Researcher: The target is a galectin from Sinocyclocheilus rhinocerous: MVCKSFTQSVPFNTPIQGGLQDGMSITVCGRVWPNADALEVNLQYGSDVILHFNPRYEGGSGFVVHNTNQKGVWGEEEREYKTPVPRGQAFALQILVTQESYKVTDTYKHRMPFSWVDHIYVFGKVELNLVAFQYLAVRNIY

The starting binder is this nanobody: QVQLQESGGGLVQPGGSLRLSCAASGTTFRILHAGWYRQAPGKERELVASISAGGTKYYAESVEGRFTISRDNVKNTLYLQMNSLKPEDTAMYYCRDFITQSWGQGTQVTVSS

Folding the sequences together gives this model.
Amino acid sequence: MVCKSFTQSVPFNTPIQGGLQDGMSITVCGRVWPNADALEVNLQYGSDVILHFNPRYEGGSGFVVHNTNQKGVWGEEEREYKTPVPRGQAFALQILVTQESYKVTDTYKHRMPFSWVDHIYVFGKVELNLVAFQYLAVRNIY
Amino acid sequence: QVQLQESGGGLVQPGGSLRLSCAASGTTFRILHAGWYRQAPGKERELVASISAGGTKYYAESVEGRFTISRDNVKNTLYLQMNSLKPEDTAMYYCRDFITQSWGQGTQVTVSS
């Protein structure tokens, strides 16, 4: 997918009608500023955070924290010590929804139903160019 | 419907400080993704500071180093600590909840000698 040069305002919040489905992907394109401390891409159910995708750049090349917030309580963090969204660089992030998990660089097993997702949120020192939702048909992806 | 109410505005001399508060009413609403905007007369409302669910903070360049946003999850209250105030900080200040896209009614901050 080629990301356009249009810039969206950050913080970015947009509704997702009908929730997510098995086989959907979410594409986020942008550029992380060189001085960013963190970035967040959150899939929301009201005030709950169903998927927290949280690259952190403090003191290094970056790592990603995944978590879920239910009724104000964070669960156990799942960390990956590499990031698909490097500081200071353009990126095209894909989040694939499967029956068992979200797939980004690694997997994140569902802790809440993906069909409940009602918004996507993007936050941080980031130029945001695209947020798109795709149903991945086999022919269209290959 | 979420009701947001700002407080803590007022008149202050240049170099002074104020602390703004934003409290939510409603039995189930939590301030999670939220921010402070300001609007000077004749200008568009601009984002001043924001805080995410994960605690990531953003500041407009004009206020970075002088303003601090924070959230008290126990009190369900958003704060803006404003230090080293300048006349150009004079504006109506609004809190906004990013989930519901709700606005408060605003609190006036006036910085004049």
């Amino acid at each position: 997918m080629v990301c356009k040069s249009f810039t969206q305002s950050v913080p970015f919040n947009t509704p997702i009608q009908g929730g997510l489905q098995d086989g959907m992907s979410i594409t986020v394109c942008g550029r992380v500023w060189p001085n960013a401390d963190a970035l967040e891409v959150n899939l929301q159910y009201g005030s709950d955070v169903i998927l927290h995708f949280n690259p952190r750049y403090e003191g290094g090349s970056g790592f990603v924290v995944h978590n879920t917030n239910q009724k104000g309580v964070w669960g156990e963090e799942e960390r990956e010590y590499k990031t698909p969204v490097p500081r200071g660089q353009a990126f095209a992030l894909q989040i694939l929804v499967t029956q068992e998990s979200y797939k980004v660089t690694d997997t994140y097993k569902h802790r809440m139903p993906f069909s409940w997702v009602d918004h996507i949120y993007v936050f941080g020192k980031v130029e945001l160019n695209l947020v798109a939702f795709q149903y991945l048909a086999v022919r269209n992806i290959y | 419907q979420v009701q947001l109410q700002e407080s803590g505005g007022g008149l202050v001399q240049p170099g002074g400080s104020l602390r703004l508060s934003c409290a939510a009413s409603g039995t189930t609403f939590r301030i999670l993704h939220a921010g402070w905007y300001r609007q000077a007369p004749g200008k568009e409302r601009e984002l001043v500071a924001s805080i995410s669910a994960g605690g990531t903070k953003y500041y407009a360049e004009s206020v970075e180093g002088r303003f601090t946003i924070s959230r008290d999850n126990v009190k369900n209250t958003l704060y803006l600590q404003m230090n080293s105030l300048k006349p150009e900080d004079t504006a109506m200040y609004y809190c906004r909840d990013f989930i519901t896209q709700s606005w408060g009614q605003g609190t006036q901050v006036t910085v004049s000698s």

Modeller: All structures and binding effects discussed here are computed predictions, and none is measured.

Researcher: Numbering the nanobody sequentially, the first mutation is His33→Leu in CDR1. What happens?

Modeller: His33 hydrogen-bonds to the target's Gln44 and rests against it and Tyr121. The mutation is predicted to be neutral, so the starting design remains the running best. Leucine still touches Tyr121, but the Gln44 bond disappears, as does binder Phe98's backbone bond to Tyr121. Neither seems essential here.

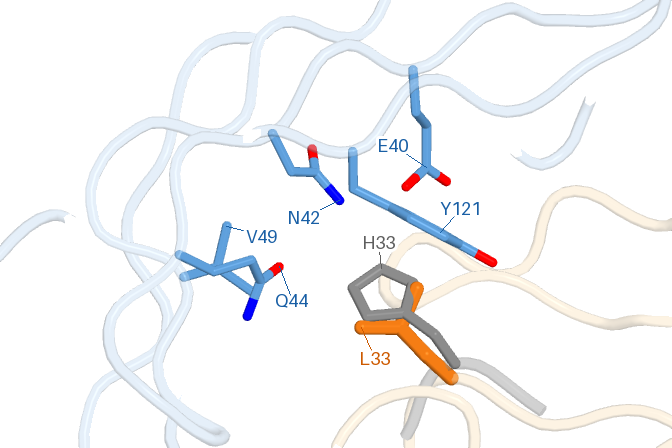
His33→Leu, with the old side chain gray, the new one orange, and target residues including Gln44 and Tyr121 blue. These views use one predicted model apiece and draw its polar contacts as dashes; the discussion ignores those that don't recur across predictions.

Researcher: What about Ile99→Ser in CDR3?

Modeller: Ile99 lies against the target's Gly46 and Tyr121. Computed binding hardly changes, and isoleucine stays. Serine only grazes the target and some contacts elsewhere are lost, but binder His33 gains a hydrogen bond to target Asn42, which may compensate.

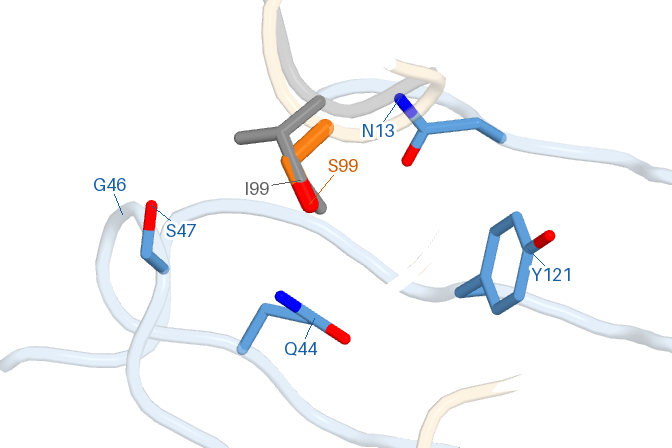
Ile99→Ser beside target Gln44, Gly46 and Tyr121.

Researcher: And Tyr58→Leu in CDR2?

Modeller: Tyr58 has no consistent contact with the target. The mutant is predicted to bind more tightly and becomes the running best. Leucine settles against target Phe123, Gly124 and Lys125. Its smaller, branched side chain probably fits where the ring cannot, outweighing contacts lost by binder Leu32 and Phe98.

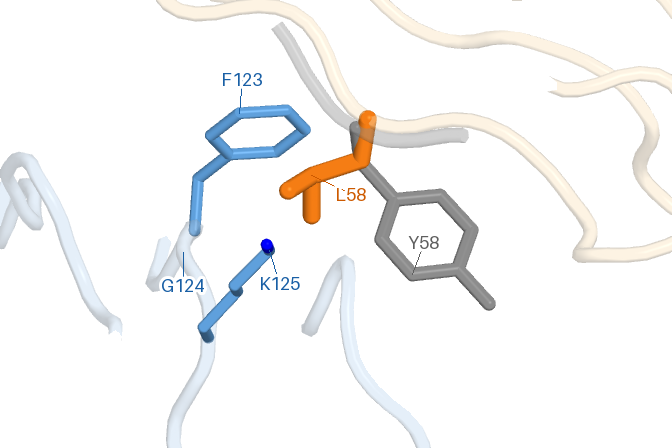
Tyr58→Leu with target Phe123, Gly124 and Lys125.

Researcher: With Leu58 in place, what does Ser52→Leu in CDR2 do?

Modeller: Ser52 hydrogen-bonds to target Glu40 and touches Phe123. Leucine is predicted to destabilize the complex severely, so serine stays. The mutant has no reliable modelled placement, leaving no contacts to read. Plausibly, swapping a small hydroxyl for hydrocarbon bulk crowds the site and deprives the carboxylate of a partner.

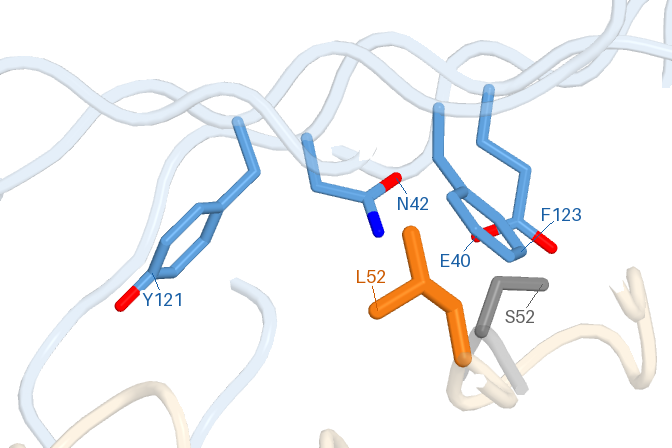
Ser52→Leu near target Glu40 and Phe123.

Researcher: How about Gly54→Ala in the same loop?

Modeller: Gly54 hydrogen-bonds through its backbone to target Glu40. Computed binding goes up, and alanine is carried forward. It preserves that bond and also nestles against Glu40, suggesting that a methyl group adds contact without disturbing the backbone.

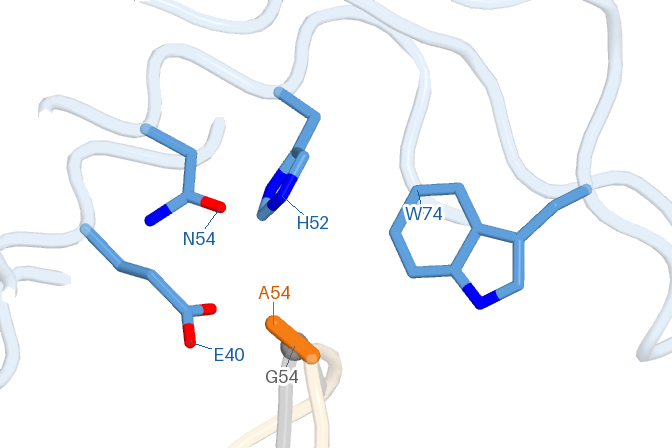
Gly54→Ala with target Glu40, His52 and Trp74.

Researcher: Back in CDR1, what about His33→Trp?

Modeller: Histidine still bonds to target Gln44 and touches Tyr121. This mutant is predicted to bind more weakly and is dropped. Tryptophan reaches target Asn42, Gln44, Val49 and Tyr121, but the hydrogen bond goes. Binder Arg30 loses target Ser47, and binder Ile99 shifts from Gln44 to Ser47. The large ring may displace its neighbours, so broader contact need not mean better fit.

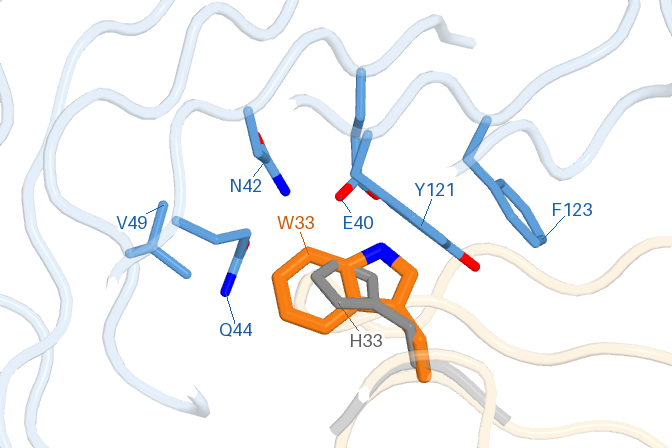
His33→Trp among target Asn42, Gln44, Val49 and Tyr121.

Researcher: What does Ser50→Arg in CDR2 do?

Modeller: Ser50 sits against target Phe123. The mutation is predicted to be strongly deleterious and is not kept. No dependable bound arrangement emerges, but a long, charged side chain probably cannot fit against that aromatic ring.

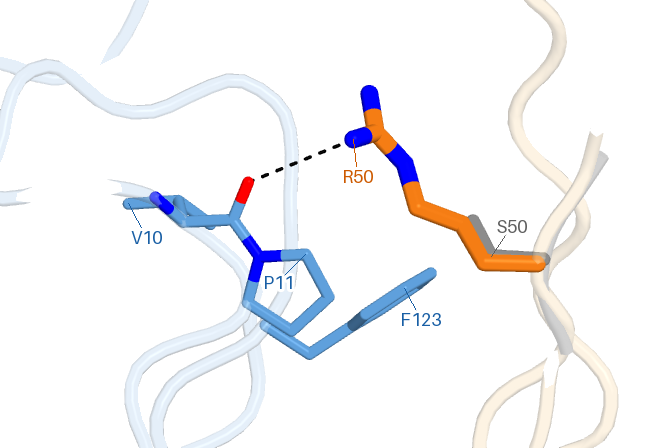
Ser50→Arg near target Val10, Pro11 and Phe123.

Researcher: And Ala54→Pro in CDR2?

Modeller: Ala54 touches target Glu40 and bonds to it through the backbone. Computed binding goes down sharply, so alanine remains. Proline contacts target Glu40, His52 and Trp74 but loses the hydrogen bond. Unlike glycine and alanine, it has no backbone NH to donate, which is the likely cause.

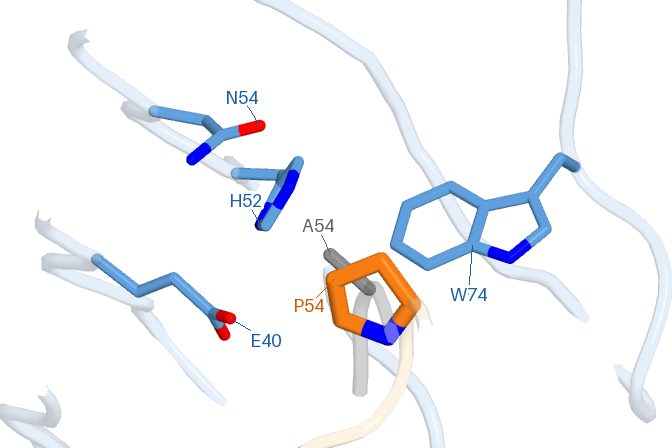
Ala54→Pro beside target Glu40, His52 and Trp74.

Researcher: How does Thr56→Tyr, also in CDR2, fare?

Modeller: In the running best, Thr56 leans on target Phe123. Tyrosine is predicted to stabilize the complex and is kept. It lies against target Ala38, Asn54 and Phe123, and hydrogen-bonds to the target's Asn54 and Arg56. The ring apparently covers more surface while carrying its hydroxyl to partners beyond threonine's reach.

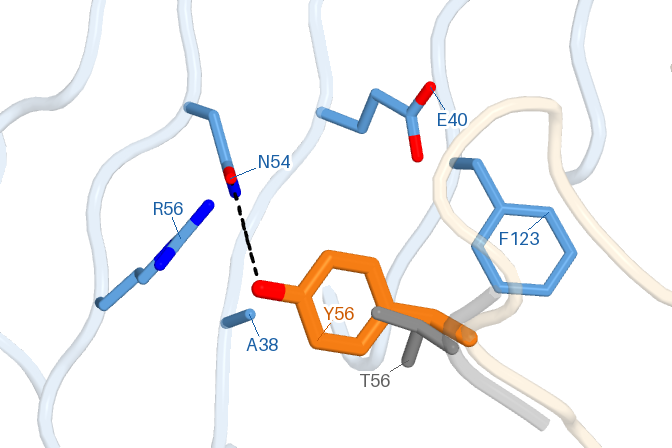
Thr56→Tyr with target Ala38, Asn54, Arg56 and Phe123.

Researcher: What about Leu58→Phe nearby?

Modeller: Leu58 now contacts target Phe123 and Gly124. The mutant is predicted to bind far more weakly, so leucine stays. Phenylalanine only brushes Phe123, although binder Ile99 gains a backbone bond to target Asn13. Since the original tyrosine also makes poor contact, this spot seems to favor leucine's shape over an aromatic ring.

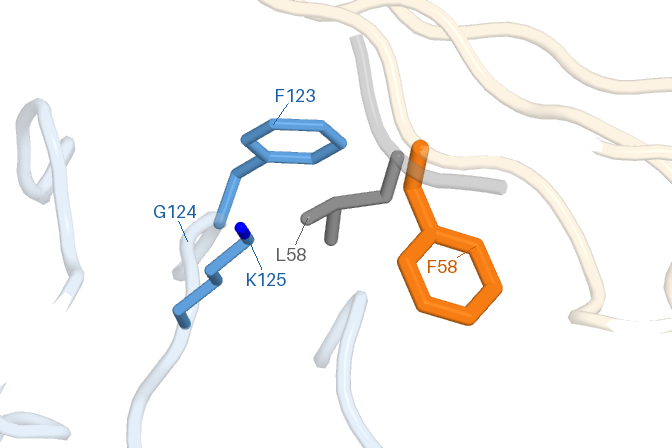
Leu58→Phe beside target Phe123, Gly124 and Lys125.

Researcher: And Tyr56→Glu?

Modeller: Tyr56 touches target Ala38, Asn54 and Phe123, with hydrogen bonds to target Asn54 and Arg56. Glutamate is predicted to be deleterious and is set aside. It keeps contact with Ala38 and Phe123 but forms neither bond. A negative charge near the arginine appears to be no substitute for tyrosine's reach.

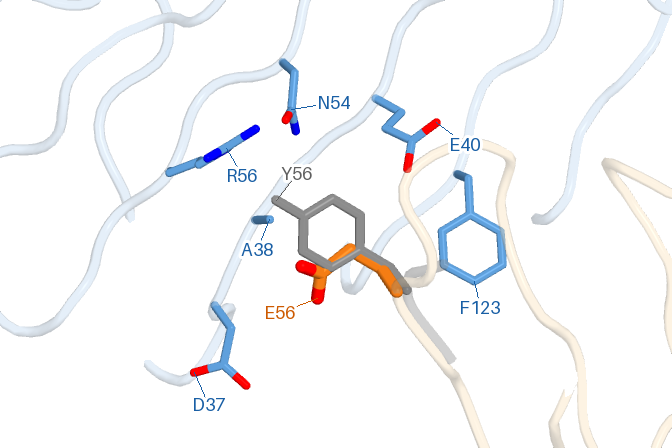
Tyr56→Glu with target Ala38, Asn54, Arg56 and Phe123.

Researcher: In CDR3, what does Ile99→Arg do?

Modeller: Ile99 currently touches target Gln44, Gly46 and His119. Computed binding stays level, and the running best is unchanged. Arginine contacts Gly46 and His119 and hydrogen-bonds to the Gly46 backbone. With serine also tolerated earlier, this position looks permissive about size and charge.

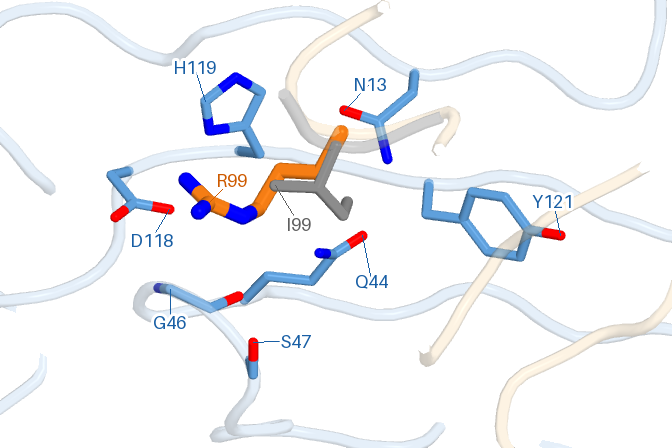
Ile99→Arg near target Gln44, Gly46 and His119.

Researcher: What about Ile51→Thr in CDR2?

Modeller: Ile51 only skims target Tyr121 and Phe123. The mutation is predicted to be neutral and is not adopted. Threonine makes the same faint contacts, so this side chain probably contributes little to the interface.

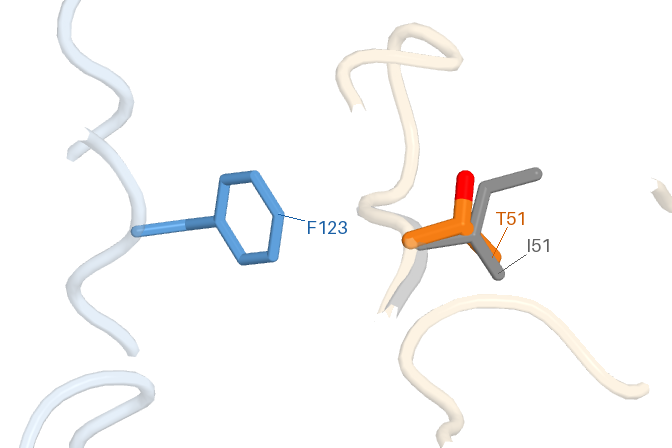
Ile51→Thr with target Phe123.

Researcher: And Gln101→Thr in CDR3?

Modeller: Gln101 has marginal contact with target Asn13. The mutant is predicted to bind about as well, and glutamine stays. Threonine makes no lasting contact, but there is presumably little to lose here.

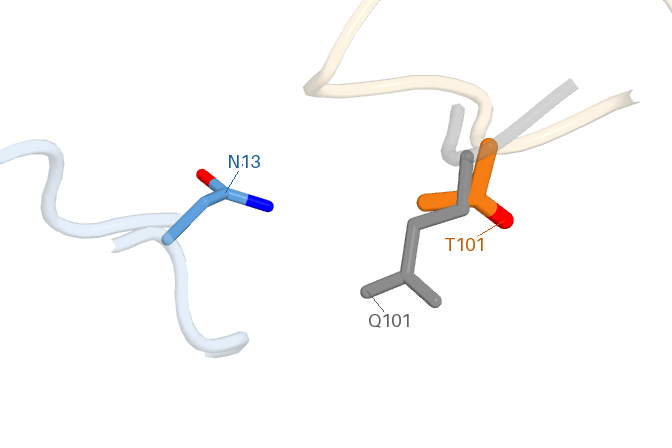
Gln101→Thr near target Asn13.

Researcher: How does Ala53→Gly in CDR2 fare?

Modeller: Ala53 rests on target Trp74. Glycine is predicted to destabilize the complex, so alanine is retained. Glycine scarcely reaches target Glu40 and Trp74, and binder Arg30 loses its hydrogen bonds and packing with target Ser47. The methyl group may brace the binder against Trp74, helping to position CDR1 too.

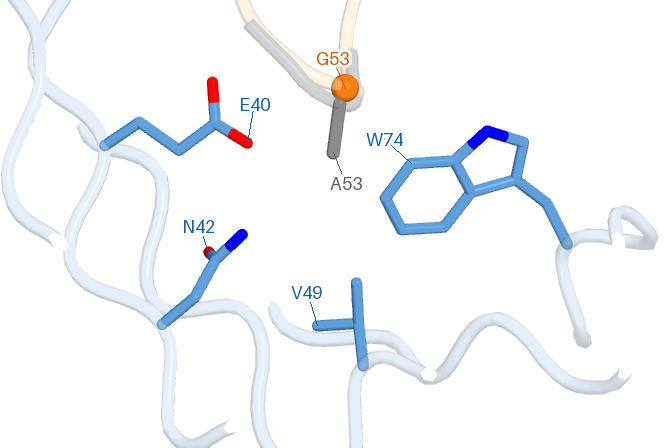
Ala53→Gly beside target Glu40 and Trp74.

Researcher: What does Ile51→Pro do?

Modeller: Ile51 is still only lightly in touch with target Tyr121 and Phe123. Computed binding is essentially unchanged, and isoleucine stays. Proline is equally peripheral. Binder Tyr56 and Leu58 gain some packing while Ile99 loses some, reinforcing the impression of a tolerant position.

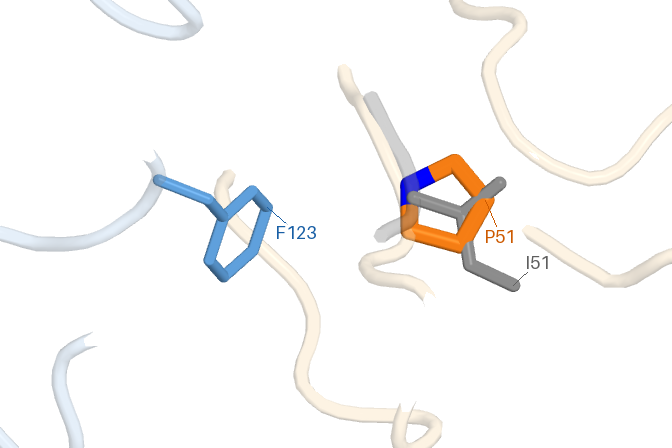
Ile51→Pro with target Phe123.

Researcher: What about His33→Leu again, on the current running best?

Modeller: His33 hydrogen-bonds to target Gln44 and lies against Tyr121. This time the mutation is predicted to be beneficial, and it is carried forward. Leucine contacts target Pro11, Tyr121 and Phe123, while binder Ala53 gains a backbone bond to Tyr121. In CDR3, Ile99 takes over contact with Tyr121 from Phe98 and leaves target Gly46 and His119. The CDR2 mutations adopted since the neutral result may seat the binder so that leucine reaches the whole hydrophobic patch, though no mutant shows which of them matters.

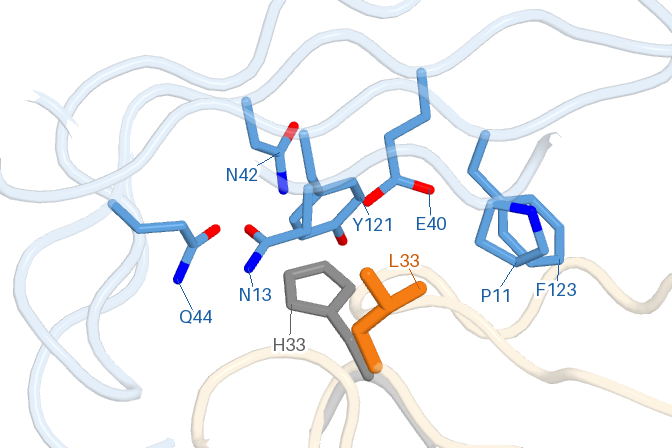
His33→Leu among target Pro11, Gln44, Tyr121 and Phe123.

Researcher: And Ala53→Gly, with Leu33 in place?

Modeller: Ala53 now bonds through its backbone to target Tyr121 and no longer rests on Trp74. The mutation is predicted to be neutral, so alanine stays. Glycine keeps that bond, which needs no side chain. That probably explains why removing the methyl group no longer carries a cost.

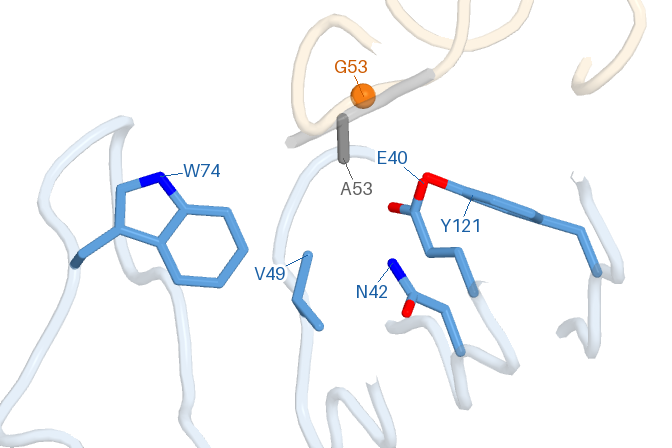
Ala53→Gly with target Trp74 and Tyr121.

Researcher: Which design is best overall?

Modeller: The one combining His33→Leu, Gly54→Ala, Thr56→Tyr and Tyr58→Leu. It is predicted to bind far more tightly than the start, and its interface is modelled with confidence. Its sequence is: QVQLQESGGGLVQPGGSLRLSCAASGTTFRILLAGWYRQAPGKERELVASISAAGYKLYAESVEGRFTISRDNVKNTLYLQMNSLKPEDTAMYYCRDFITQSWGQGTQVTVSS

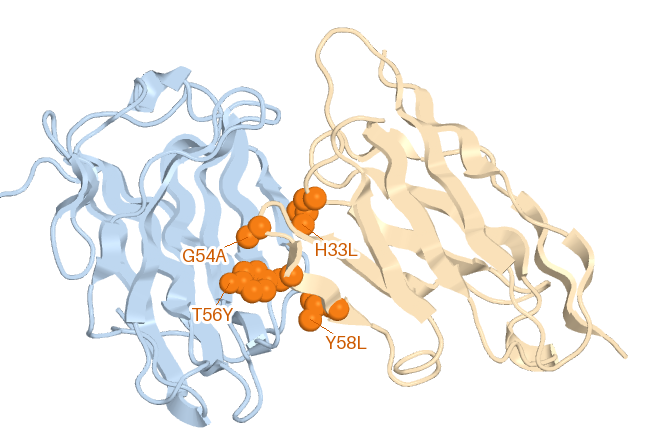
The whole final complex, with the target pale blue, the binder pale orange and side chains that differ from the start as orange spheres.

Researcher: What does this target want from a binder?

Modeller: The predictions favor compact hydrophobic side chains around the target's Pro11, Tyr121 and Phe123, supplied by leucines at binder positions 33 and 58. They also favor hydrogen bonds to target Glu40 from binder Ser52 and the backbone of Ala54, a small residue at binder position 50, and a tyrosine at 56 reaching target Asn54. Binder Arg30 forms a salt bridge with target Asp48, and binder Phe98 engages target Pro11 and Asn13, but no mutant tests either.

Binder positions 51, 99 and 101 tolerate the substitutions tried, whereas the value of Leu33 and Ala53 depends on the surrounding design. The predictions argue against tryptophan at 33 and glutamate at 56, and most strongly against bulky replacements at 50 or 52, proline at 54 and phenylalanine at 58.